# Reshaping a nanobody against a hydrogenase maturation protease

Our target was a hydrogenase maturation protease from a Gammaproteobacteria bacterium. The site was a largely helical surface, with charged and polar side chains beside a small hydrophobic patch.

Target sequence: MKRVICLGSYQGNDVVAWRLADALQRGAEQRGDFEVLRCASPAQMLSLCAGTTALIVIDATPDLPPGCVRRVSEAELAGRPDCYPGCSSHGVDLLTALGVARALGDLPTRFAILGLGVGDGEPEQLVRHSLPAVLAELEKI

Starting nanobody: EVQLVESGGGLVQTGDSLRLSCAASGSLSGIISMAWFRQAPGKQRELVARVISDGEINYADFAKVRFTISRDTAKQTVYLQMSSLRPEDTAVYYCAVLDVDGRYWGQGTQVTVSS

A model of the two together, with the target as the first chain:
Amino acid sequence: MKRVICLGSYQGNDVVAWRLADALQRGAEQRGDFEVLRCASPAQMLSLCAGTTALIVIDATPDLPPGCVRRVSEAELAGRPDCYPGCSSHGVDLLTALGVARALGDLPTRFAILGLGVGDGEPEQLVRHSLPAVLAELEKI
Amino acid sequence: EVQLVESGGGLVQTGDSLRLSCAASGSLSGIISMAWFRQAPGKQRELVARVISDGEINYADFAKVRFTISRDTAKQTVYLQMSSLRPEDTAVYYCAVLDVDGRYWGQGTQVTVSS
């Protein structure tokens, strides 16, 4: 089972990640064998990683252009000293949670982190622009 | 309504080449990937090759050397060039399209490779 975990909330810029989750869920039964989960924190994500053959984690990333989707390395999540103010508040906590999940053997070998560009614009428009790229990553993984 | 029309199948001899094509028509919102699958009698359907909207291509191990997938984005058409065909390539070949709104399958085209 492929799984997508969208880190977000119903408030602020993080809402785009959960609106993307809504769009993915609406088409999941037509598109194939993946499930979509929301979570509000990397700590909650730990309980959601196990039992998958492939896992994508999506996190809002203020330093990407709105609606842009890109694979994000764990080095980028570490908030390297040259990261801008406004990097996702999830970055360091997400890296920590991934380290714990990996140590427990809960991360599948097919694993990716996708940054979702947020900022100016209506959430629905951002989701419409980002959805094709997320679906393409699901095909690849 | 989306329609996928495959063509190019047939009966050929070992060592021959065939080119399959599949044209997608109808209400497609945005094609994510186009692919070829095959199903031999008594076997499960298996991926042959896939091209993704960003240009990335995936091949099954058996297809990497002998088959080439390509697409014509303007015509919404995907091709499978099959070379050095062998009897074990005998199968029904299916076109598959993943669109933003769903996954669609063609009716299949028979490829038969004789000794």

Every structure and outcome here came from computer prediction, with nothing measured at the bench. Residues are numbered sequentially along each chain, without an antibody numbering scheme.

Let's get our bearings. In the starting model, binder I32 in CDR1 lay against the target's P132, L135 and A136, while binder S33 met target E139. In CDR2, I52 covered target A136, E139 and K140, R50 formed a salt bridge with E139, and D54 and E56 paired with K140. From CDR3, L98, V100 and R103 reached target R31, with L98 and R103 also meeting E139.

Each trial was compared with the best design so far, which I'll call the baseline. All mutations were in the binder.

## Trial 1: L98Y and R103M

With L98Y and R103M in CDR3, the modelled interface deteriorated sharply. Tyrosine kept leucine's contacts with target R31 and E139. Methionine, however, only grazed R31, giving up arginine's salt bridge to E139 and its hydrogen bonds to the Q30 and R31 backbone. Binder V100 also lost its backbone hydrogen bond to R31, and E56 its salt bridge to K140. Those polar losses plausibly mattered, though we can't apportion the blame.

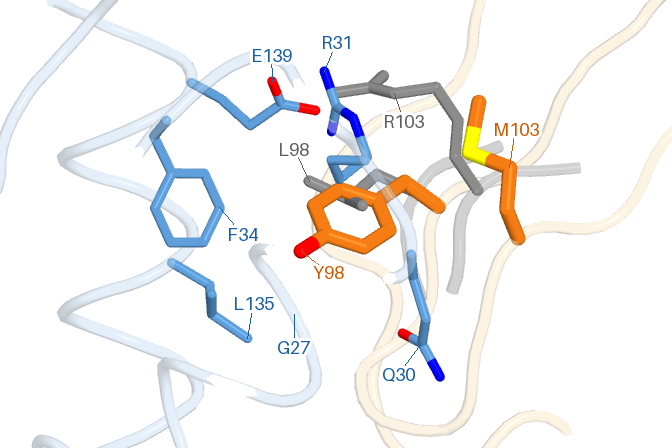
L98Y and R103M near target Q30, R31 and E139, with old side chains gray, new ones orange and target residues blue. Only one of the repeated predictions is pictured each time, with dashes for its possible hydrogen bonds; the text goes by what most predictions agree on, which may be fewer bonds.

## Trial 2: S33G

S33G in CDR1 was expected to reduce affinity. Serine had rested against target E139, and glycine, having no side chain, made no lasting contact. CDR3's hydrogen bonds to R31 disappeared too, and binder R103 sat near that like-charged residue. The small serine may have helped seat the whole binder.

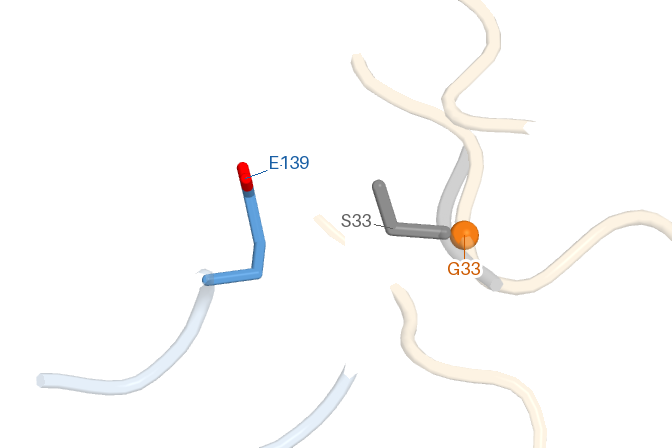
S33G beside target E139.

## Trial 3: R103K

R103K in CDR3 was expected to hurt. Lysine maintained none of arginine's contacts with target Q30, R31 and E139, and the V100 hydrogen bond went as well. Both side chains are positive, so charge alone apparently wasn't enough here.

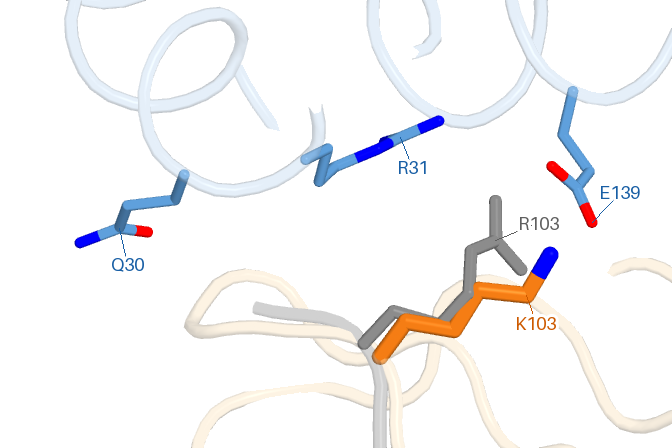
R103K with target Q30, R31 and E139.

## Trial 4: S33R and G102W

Combining S33R in CDR1 with G102W in CDR3 was expected to reduce affinity greatly. Serine had touched target E139, and glycine had skimmed Q30 and R31. The variant couldn't be placed reliably, so there were no new contacts to read. Two very small residues had become very large ones, and either could have crowded the interface.

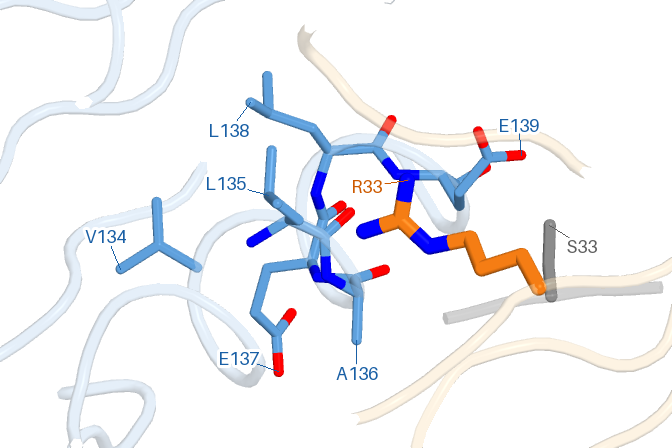
S33R near target L135, A136 and E139, with the variant laid onto the earlier design's pose.

## Trial 5: S33F and R50T

The modelled interface deteriorated badly with S33F in CDR1 and R50T in CDR2. Both original residues had met target E139, and the variant's position was left uncertain. A bulky ring beside that glutamate and the removal of a salt-bridge partner were both plausible causes.

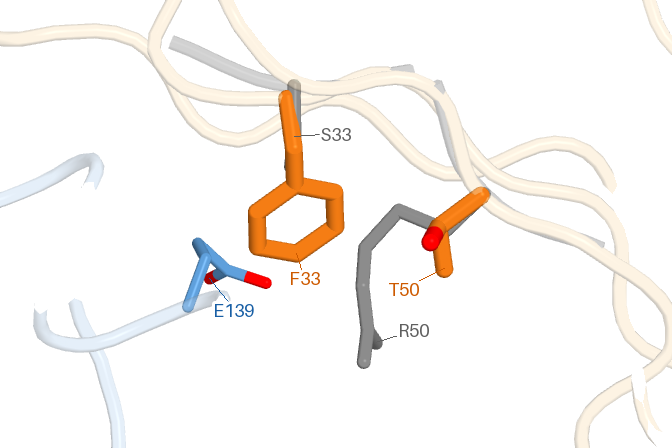
S33F and R50T by target E139, with the variant superimposed on the earlier design's pose.

## Trial 6: D99I

D99I in CDR3 was expected to enhance affinity, and it became part of the baseline. Aspartate had made no stable contact, and isoleucine merely brushed target R31, so the contacts don't explain the gain. Perhaps the branched, uncharged side chain favored a useful loop shape.

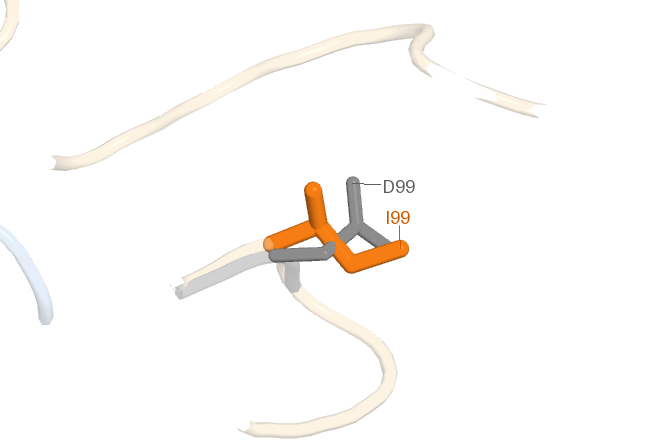
D99I, with no target residue close enough to be drawn.

## Trial 7: S33K

On this new baseline, S33K in CDR1 was expected to hurt considerably. Serine had been hydrogen-bonded to target E139, whereas the lysine variant found no dependable placement. A positive charge beside a glutamate sounds attractive, but there was probably too little room for so long a side chain.

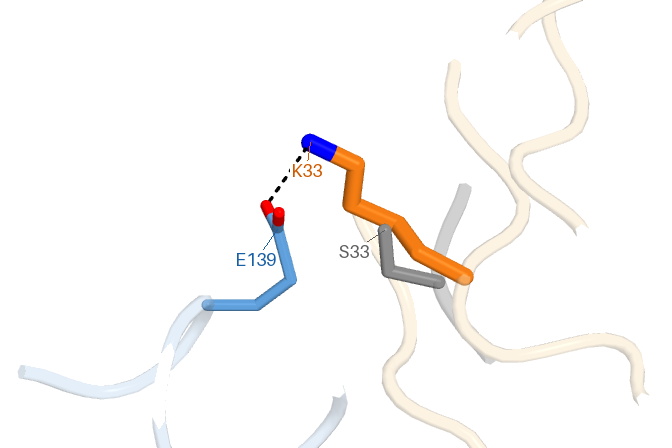
S33K next to target E139.

## Trial 8: D101F

D101F in CDR3 made the modelled interface deteriorate markedly. Aspartate had only skirted target Q30 and R31, while phenylalanine pressed against R26, G27 and Q30. Meanwhile, binder V100 lost its hydrogen bond to R31, and binder D54 came close to the similarly negative target E137. Accommodating the ring may have shifted the binder at a cost greater than the new contact repaid.

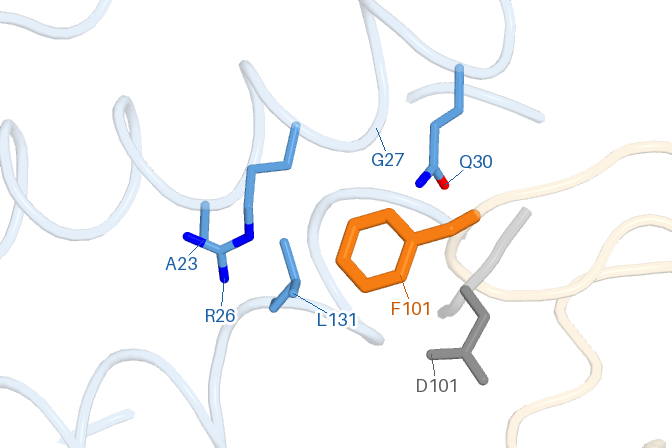
D101F alongside target R26, G27 and Q30.

## Trial 9: E56D

E56D in CDR2 left predicted affinity essentially unchanged, and the baseline stood. The shorter aspartate still lay against target K140 and kept the salt bridge. Lysine's flexibility presumably absorbed the difference in reach.

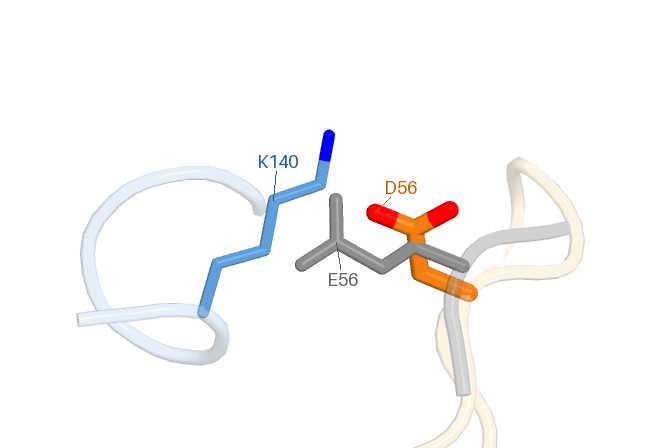
E56D beside target K140.

## Trial 10: N58Q and G102P

Together, N58Q in CDR2 and G102P in CDR3 were expected to reduce affinity substantially. Asparagine had been at the fringe of target E139 and K140; glutamine reached K140 and hydrogen-bonded to its backbone. Proline grazed only Q30, where glycine had also grazed R31. The V100 hydrogen bond vanished, and binder R103 approached the positive R31. Proline may have distorted the loop, but neither mutation was tested alone.

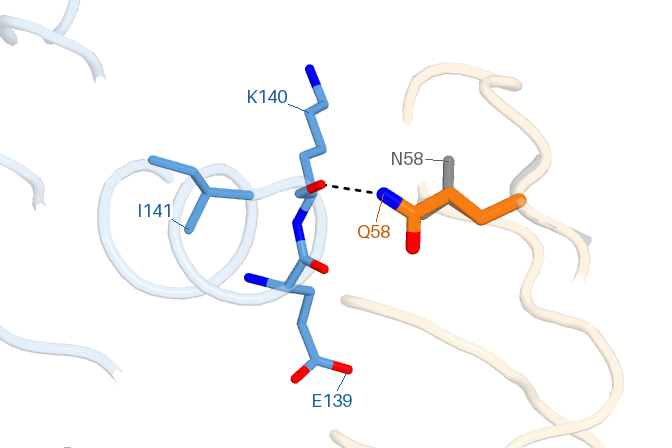
N58Q near target E139, K140 and I141.

## Trial 11: R103Q

R103Q in CDR3 was expected neither to help nor to hurt appreciably, and it wasn't kept. Arginine's salt bridge to target E139 gave way to a backbone hydrogen bond with Q30, plus hydrogen bonding and close contact with R31. These seemed to offset the losses, which included the V100 hydrogen bond and binder I52's contact with A136. Recall that lysine, on the earlier baseline, had held no contacts. Staying engaged with the target probably mattered more than charge.

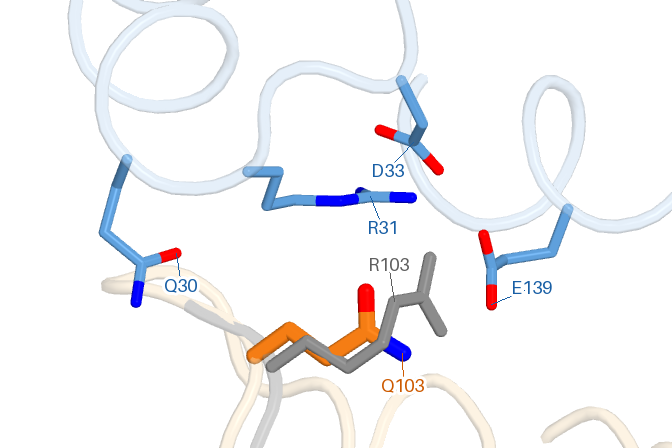
R103Q among target Q30, R31, D33 and E139.

## Trial 12: S33G

S33G, now on the baseline carrying I99, was expected to hurt severely. Glycine removed the hydroxyl that could hydrogen-bond to target E139, and the binder could no longer be positioned with confidence. Since both shrinking and lengthening this CDR1 residue had been costly, serine seemed to offer the appropriate size and polarity.

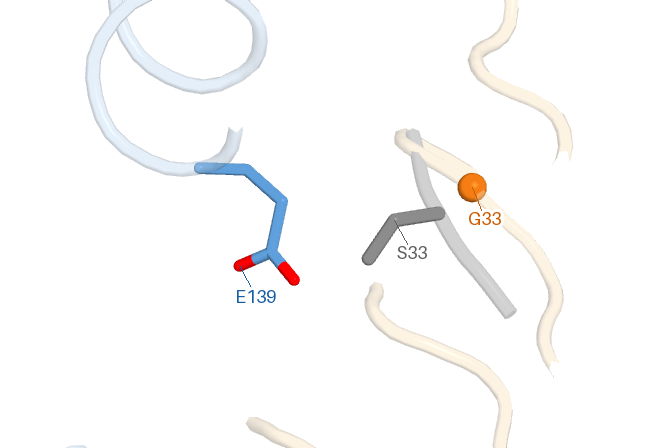
S33G with target E139.

## Trial 13: R50K and V100Y

The modelled interface deteriorated with R50K in CDR2 and V100Y in CDR3. Lysine kept the salt bridge and backbone hydrogen bond to target E139, lost some close contact there, and avoided arginine's proximity to the positive target K2. Tyrosine touched L135 but surrendered valine's contacts with L131 and P132 and its hydrogen bond to R31. Binder I32 also shifted from A136 toward E139. A poorer fit on the hydrophobic patch was one possible explanation.

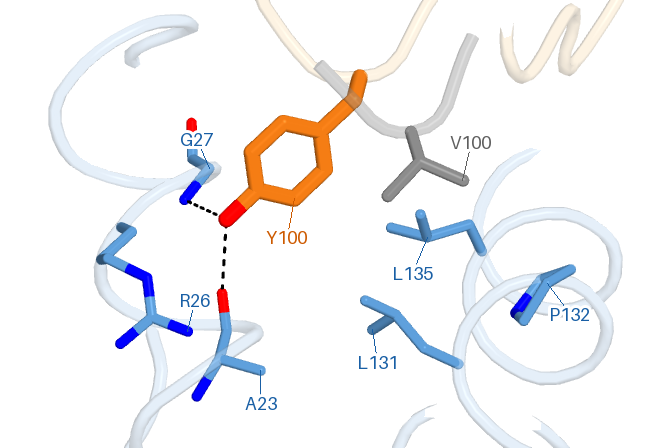
V100Y near target L131, P132 and L135.

## Trial 14: R50K and E56Y

Pairing R50K with E56Y, both in CDR2, was expected to help, and both joined the baseline. Lysine again avoided target K2 and hydrogen-bonded to the E139 backbone, though without the salt bridge in this model. Tyrosine lay against K140, giving up glutamate's salt bridge. An aromatic ring can cover lysine's hydrocarbon stem, which may have suited this spot. R50K had now appeared in both a loss and a gain, so its own contribution remained unresolved.

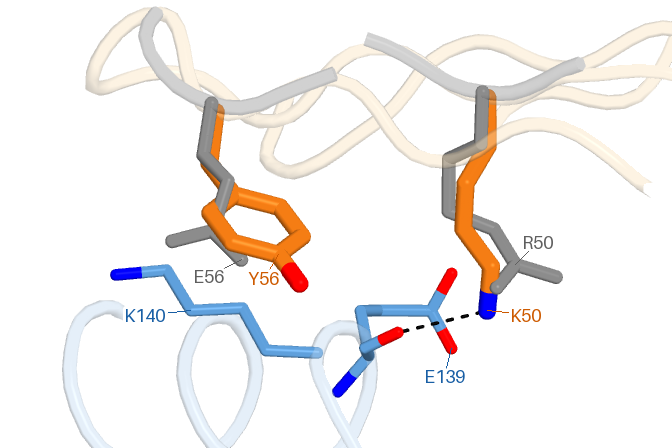
R50K and E56Y with target E139 and K140.

## Trial 15: I32L and R103Q

I32L in CDR1 with R103Q in CDR3 was expected to reduce affinity steeply. Isoleucine had sat on target L135 and A136, while arginine had bonded to Q30 and formed salt bridges with target D33 and E139. No trustworthy arrangement emerged for the variant. The earlier neutrality of R103Q cast suspicion on leucine's different branching, but the baseline had since changed, and arginine might have become more important.

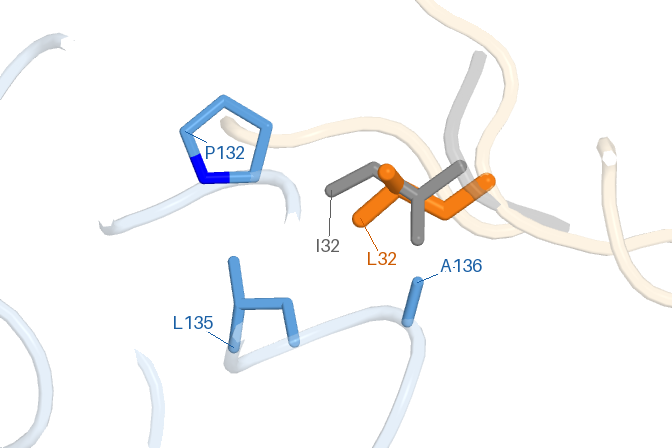
I32L by target P132, L135 and A136.

## Trial 16: I52V and L98I

With I52V in CDR2 and L98I in CDR3, the modelled interface improved, and both were kept. Valine retained target A136 and K140 while letting go of E139. Isoleucine preserved leucine's contacts with R31 and E139. Binder V100 gained contact with L135, and R103 lost its E139 salt bridge. These small changes of shape may together have let the binder settle onto the hydrophobic patch.

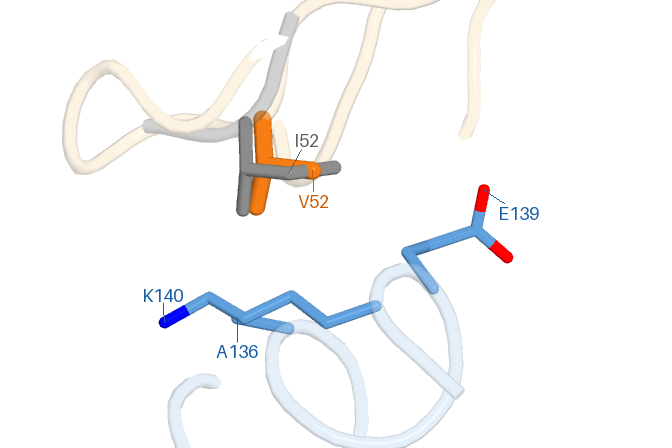
I52V near target A136, E139 and K140.

## What this target wants from a binder

That last baseline was the best design overall. It carried R50K, I52V, E56Y, L98I and D99I, had a confidently modelled interface, and was expected to bind far better than the start.

Final nanobody: EVQLVESGGGLVQTGDSLRLSCAASGSLSGIISMAWFRQAPGKQRELVAKVVSDGYINYADFAKVRFTISRDTAKQTVYLQMSSLRPEDTAVYYCAVIIVDGRYWGQGTQVTVSS

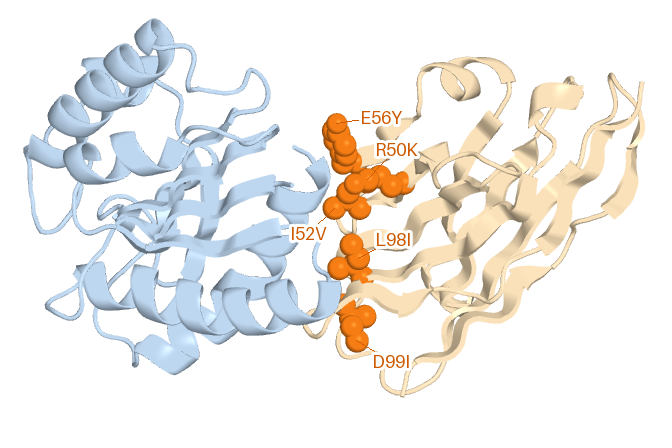
The whole final complex, with the target pale blue, the binder pale orange and side chains that differ from the start as orange spheres.

So what should you take away? The predictions favored compact, branched hydrophobic residues: binder I32 and V100 on the target's L131, P132, L135 and A136 patch, V52 over A136 and K140, and I98 against R31 and E139. Isoleucine was also preferred to aspartate at binder position 99, for unclear reasons.

Around target E139, they favored a small hydrogen-bonding serine at binder position 33, accompanied by K50, whose salt bridge reappeared in the final model. Target K140 was met by acidic D54 and aromatic Y56. Position 103 seemed to need a polar residue that stayed engaged near target Q30 and R31, as the final arginine did while pairing with target D33.

The predictions argued against replacing binder S33, putting lysine at 103 or placing phenylalanine at 101. Aromatics at 98, 100 and 102, proline at 102 and leucine at 32 also warranted caution, though each was tried only alongside another mutation. Overall, a close fit around target E139 and the neighboring hydrophobic patch appeared to count for more than extra bulk or keeping every salt bridge.